Nanobody mutations against an MpsC domain protein

The surface covered by this nanobody was a patch of helices and neighbouring loops on the Na+-translocating membrane potential-generating system MpsC domain-containing protein from Pleurocapsales. All structures and outcomes here were predicted by computation, and none came from an assay.

Target sequence: MNKKVIRTKEIENLLSQKIRDAYQDRLEHKLDKVSYKLFDHTLVVMLEGITTSPEKVLRNNDRIYLANQVREVIDNVMQSQIQEIIEEVFDIKVVDFLSDTTIDNNLTGAIAIFEFKPNSI

Starting nanobody: QVQLQESGGGLVQPGGSLRLSCAASGSLFAIPLTGWYRQTPGNQRELVATILRSGNADYADSLKGRFTISRENAENTVYLQMNSLKPEDTAIYYCKYHILSREGELNPYWGQGTQVTVSS

Numbering ran sequentially along each chain, without an antibody scheme. Each step was compared with the parent sequence, meaning the best design up to that point.

Step 1 made R102W in CDR3, where Arg102 had a backbone hydrogen bond to target His41. The prediction was that R102W greatly weakened binding. The variant had no reliable placement on the target. Tryptophan retains the same backbone groups, so its bulk or the lost charge may have been responsible.

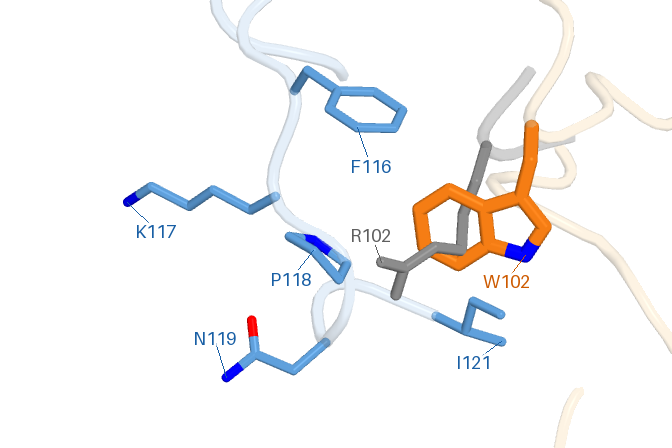
R102W near target Phe116, Lys117 and Pro118, with the old side chain gray, the new one orange and target residues blue. Only one of the repeated predictions is pictured each time, with dashes for its possible hydrogen bonds; the discussion ignores those that don't recur across predictions.

Step 2 paired R102F, at the same His41 contact, with A30S in CDR1, where Ala30 rested against target Ile92. One would expect this variant to bind more weakly than the parent sequence. Its position was uncertain, and neither mutation could be blamed alone.

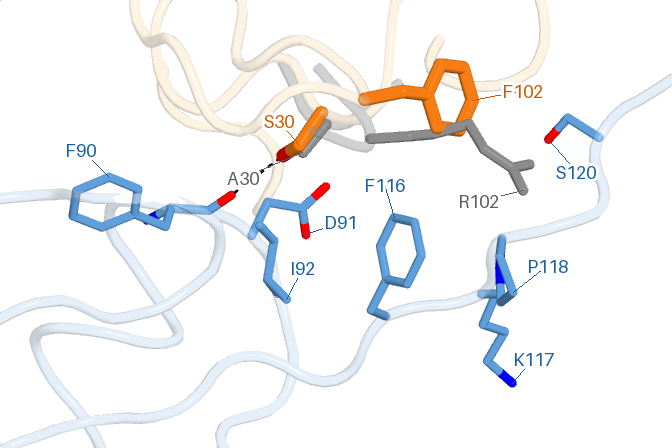
A30S and R102F near target Phe90, Ile92 and Phe116.

Step 3 tried F29R in CDR1, where Phe29 had no lasting contact with the target. The mutation compromised predicted affinity. No dependable complex emerged to explain why.

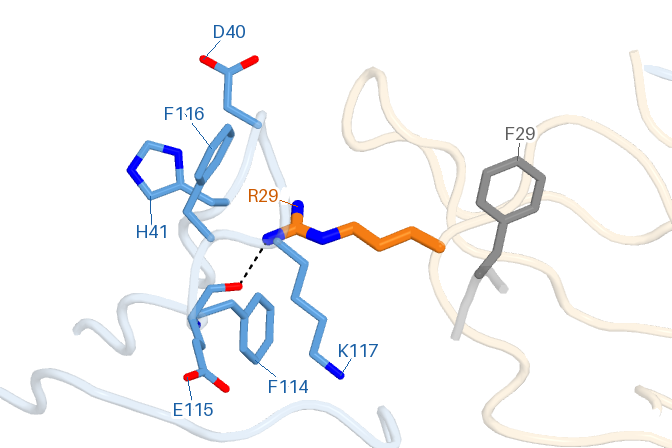
F29R near target Asp40, Glu115 and Lys117.

Step 4 made L100M in CDR3, where Leu100 lay against target Ile92 and Phe116. Predicted affinity improved, and L100M was carried forward. Met100 kept Ile92 and exchanged Phe116 for target Leu38 and Phe90. Its longer, flexible side chain probably fitted this hydrophobic cluster better than branched leucine.

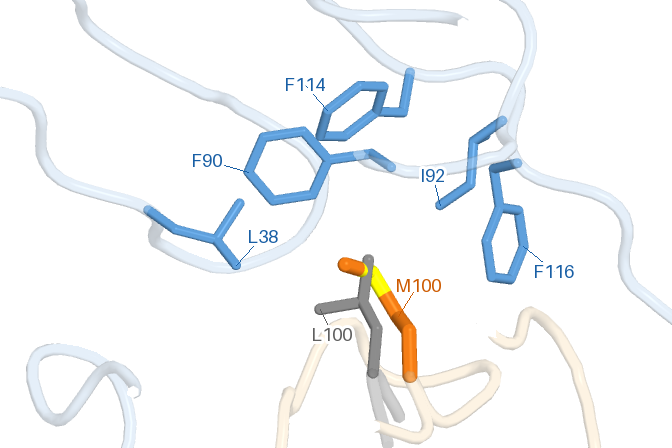
L100M among target Leu38, Phe90, Ile92 and Phe116.

Step 5 combined F29R with G104M in CDR3. Phe29 now leaned on target Ile92, while Gly104 only grazed target Leu38 and Asp40. The modelled interaction was reinforced, and both mutations joined the parent sequence. Arg29 touched target Ile92 and Lys117, despite the latter's like charge, and hydrogen bonded to the Glu115 backbone. Met104 covered target Asp40, His41, Ile92 and Phe114, while binder Leu106 lost target Leu38. Either mutation could have contributed, although F29R alone had hurt the starting design.

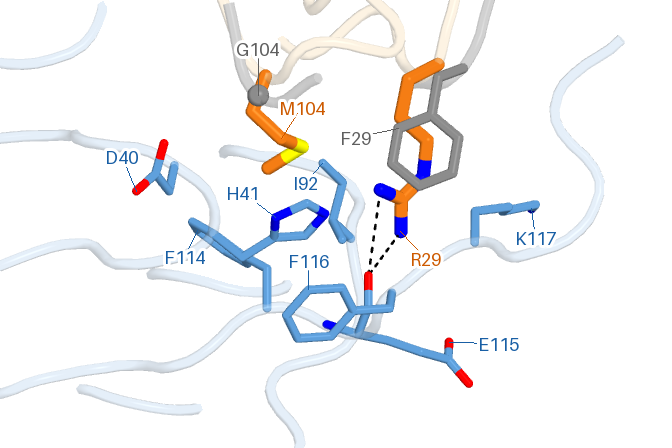
F29R and G104M near target His41, Ile92, Phe114 and Glu115.

Step 6 made R29T, replacing the arginine that reached target Ile92, Glu115 and Lys117. The calculations suggested that R29T weakened binding. Thr29 held no persistent contact, probably because it was too short to span the gap.

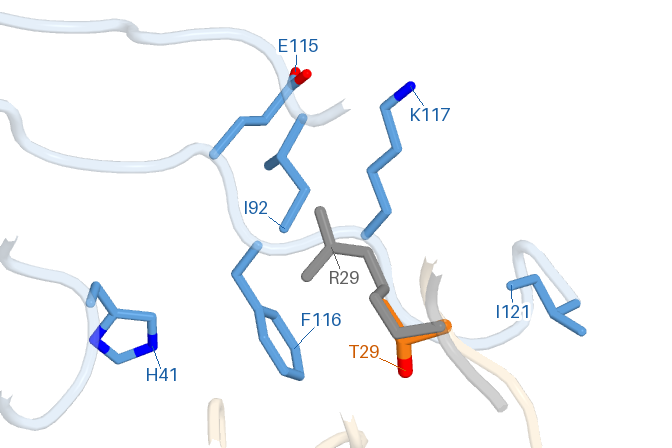
R29T near target Ile92, Glu115 and Lys117.

Step 7 tried R29K at the same arginine, facing the same target residues. This variant was expected to bind less tightly than the parent sequence. Lys29 kept target Ile92 and the Glu115 backbone bond but lost Lys117, and binder Met100 lost target Leu38. Positive charge alone seemed insufficient, and arginine's longer reach and broad, flat tip may have mattered.

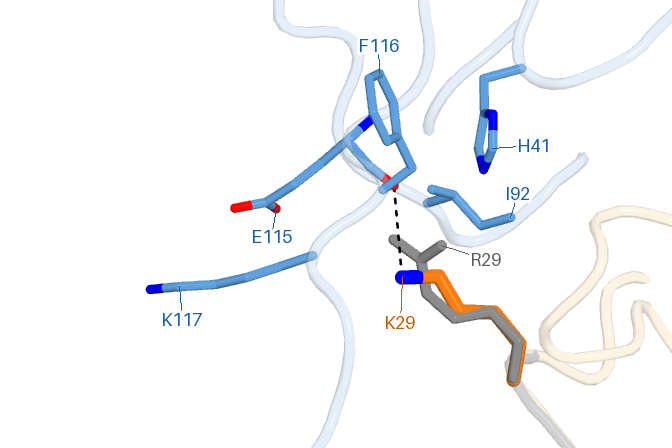
R29K near target Ile92, Glu115 and Lys117.

Step 8 made A30S alone, where Ala30 touched target Ile92. The mutation left predicted affinity about the same and was not kept. Ser30 retained that contact and hydrogen bonded to the backbone of target Phe90, while binder Met100 lost Ile92. The gain and loss may have cancelled.

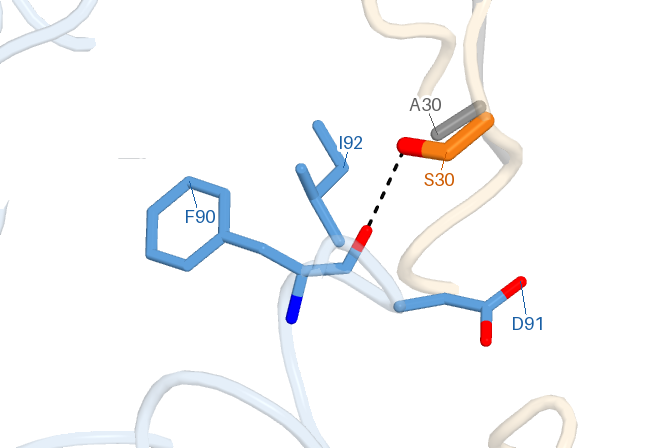
A30S beside target Phe90, Asp91 and Ile92.

Step 9 made M100P, where Met100 nestled among target Leu38, Phe90 and Ile92. Predicted affinity was severely compromised, and the variant could not be placed with confidence. Proline lacks methionine's reach and restricts the backbone, so it may have both vacated the cluster and distorted CDR3.

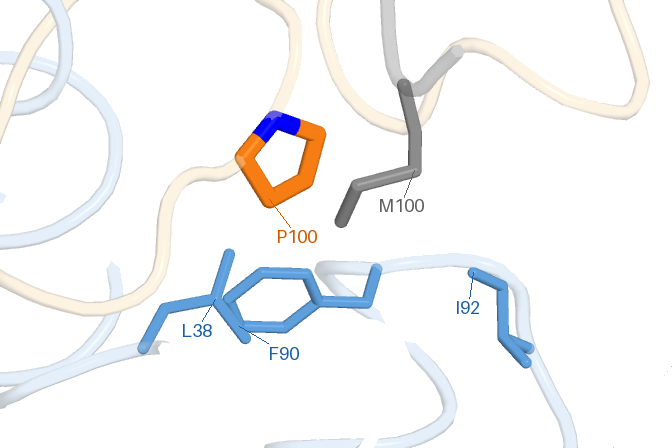
M100P, overlaid on the parent's pose, near target Leu38, Phe90 and Ile92.

Step 10 combined H98I and M104G in CDR3. His98 had touched target Glu10 and Ile11, hydrogen bonding to the former, and Met104 had covered target Asp40, His41, Ile92 and Phe114. With this pair, the computed interaction was badly undermined. No trustworthy arrangement was found. Losing either the polar bond or methionine's packing could have contributed.

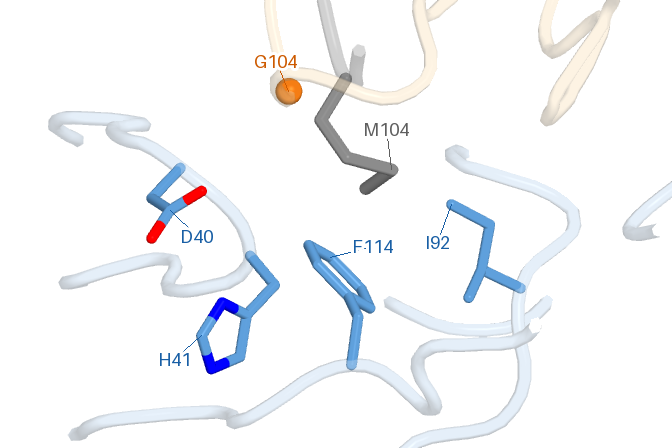
M104G near target Asp40, His41, Ile92 and Phe114.

Step 11 made P32A in CDR1, where Pro32 sat against target Phe90. The prediction was that P32A strengthened binding, and it entered the parent sequence. Ala32 only brushed target Ile11, Val89 and Phe90, and binder Met104 lost target Ile92. These contacts did not explain the gain, though removing proline may have let the loop settle more comfortably.

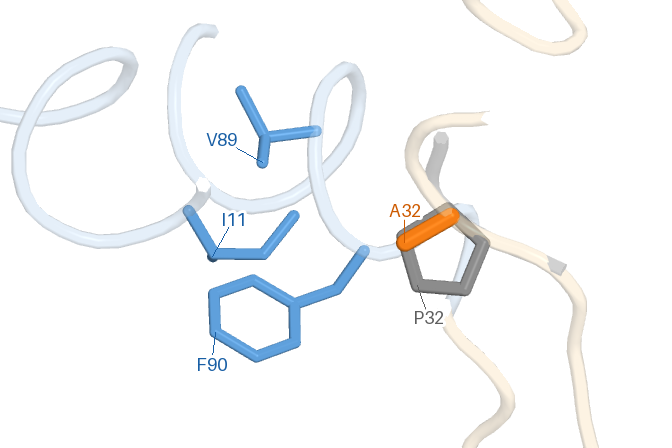
P32A near target Ile11, Val89 and Phe90.

Step 12 paired I31N in CDR1 with P108L in CDR3. Ile31 had skimmed target Phe90 and Asp91, and Pro108 by then had no stable target contact. One would expect this variant to bind far more weakly than the parent sequence. Its placement was unresolved, leaving no contacts to interpret.

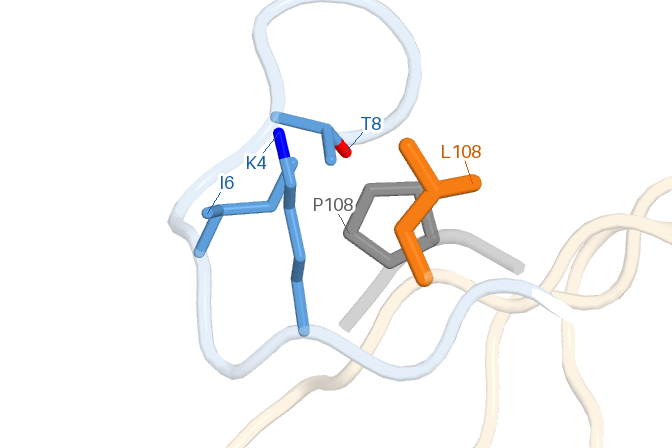
P108L near target Lys4, Ile6 and Thr8.

Step 13 made H98W, where His98 rested on target Glu10 and Ile11. The mutation reduced computed affinity. Trp98 nevertheless touched target Arg7, Thr8, Glu10 and Ile11 and hydrogen bonded to Glu10. Binder Ala30 gained target Asp91, Met104 regained target Ile92, and Arg29's charge was no longer close to target Lys117. These apparent gains left the result unexplained, although the larger ring may have strained the fit.

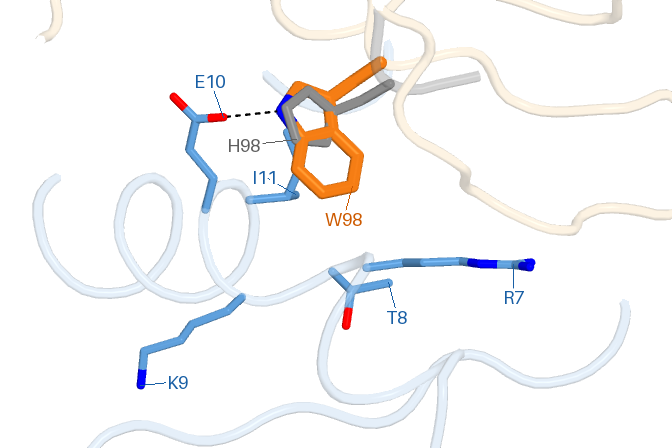
H98W near target Arg7, Thr8, Glu10 and Ile11.

Step 14 tried P108L alone, replacing a proline with no steady partner on the target. Predicted affinity fell sharply. Leu108 reached target Ile6, and binder Met104 regained target Ile92, neither of which accounted for the drop. Proline's rigidity may have supported the base of CDR3.

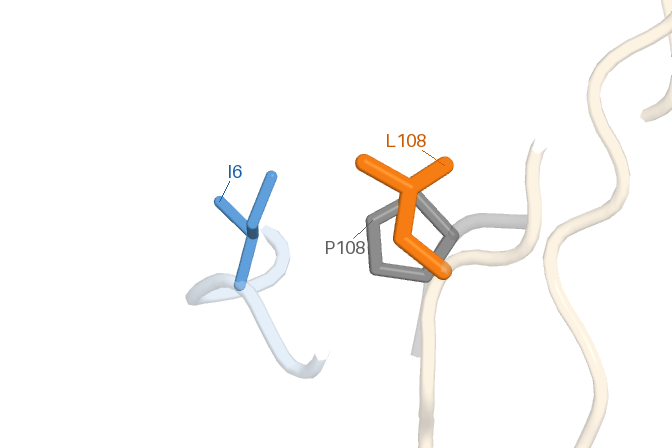
P108L beside target Ile6.

Step 15 made I31R, where Ile31 lightly touched target Phe90 and Asp91. Due to I31R, the modelled interaction was greatly undermined. No convincing complex formed, despite the chance to pair with acidic Asp91. Isoleucine may have mattered more for shaping CDR1 than for direct contact.

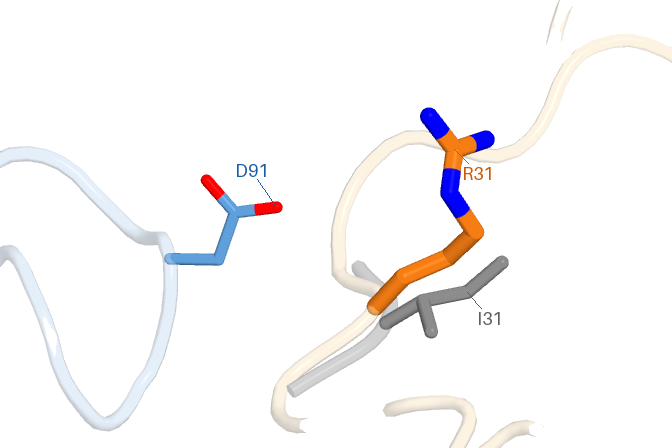
I31R near target Asp91.

The best design came from step 11 and carried F29R, P32A, L100M and G104M. It was predicted to bind far better than the start, with moderate confidence in its interface.

Final nanobody: QVQLQESGGGLVQPGGSLRLSCAASGSLRAIALTGWYRQTPGNQRELVATILRSGNADYADSLKGRFTISRENAENTVYLQMNSLKPEDTAIYYCKYHIMSREMELNPYWGQGTQVTVSS

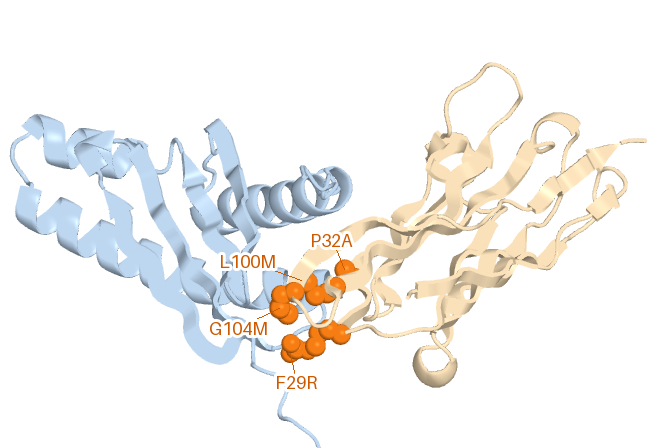
The final complex, with the target pale blue, the binder pale orange and the mutated side chains as orange spheres.

Overall, the predictions favored flexible hydrophobic side chains in CDR3, with Met100 against target Leu38, Phe90 and Ile92, and Met104, never tested alone, over target Asp40, His41 and Phe114. In CDR1 they favored arginine at 29, reaching the target's Glu115 backbone once both methionines were present, and small residues at 30 and 32.

Unchanged residues carried the rest of the interface. Binder Leu33, Leu52, His98 and Leu106 covered the helical surface around target Ile11 and Leu14. The target's acidic groups had polar or positive partners: binder Tyr37 and Lys96 for Glu10, Ser54 for Glu88, and Arg53 for Asp91. The predictions disfavored threonine or lysine at 29, proline at 100, tryptophan at 98 or 102, arginine at 31 and leucine at 108. Extra contacts alone were a poor guide, and residues that scarcely met the target could still be costly to replace.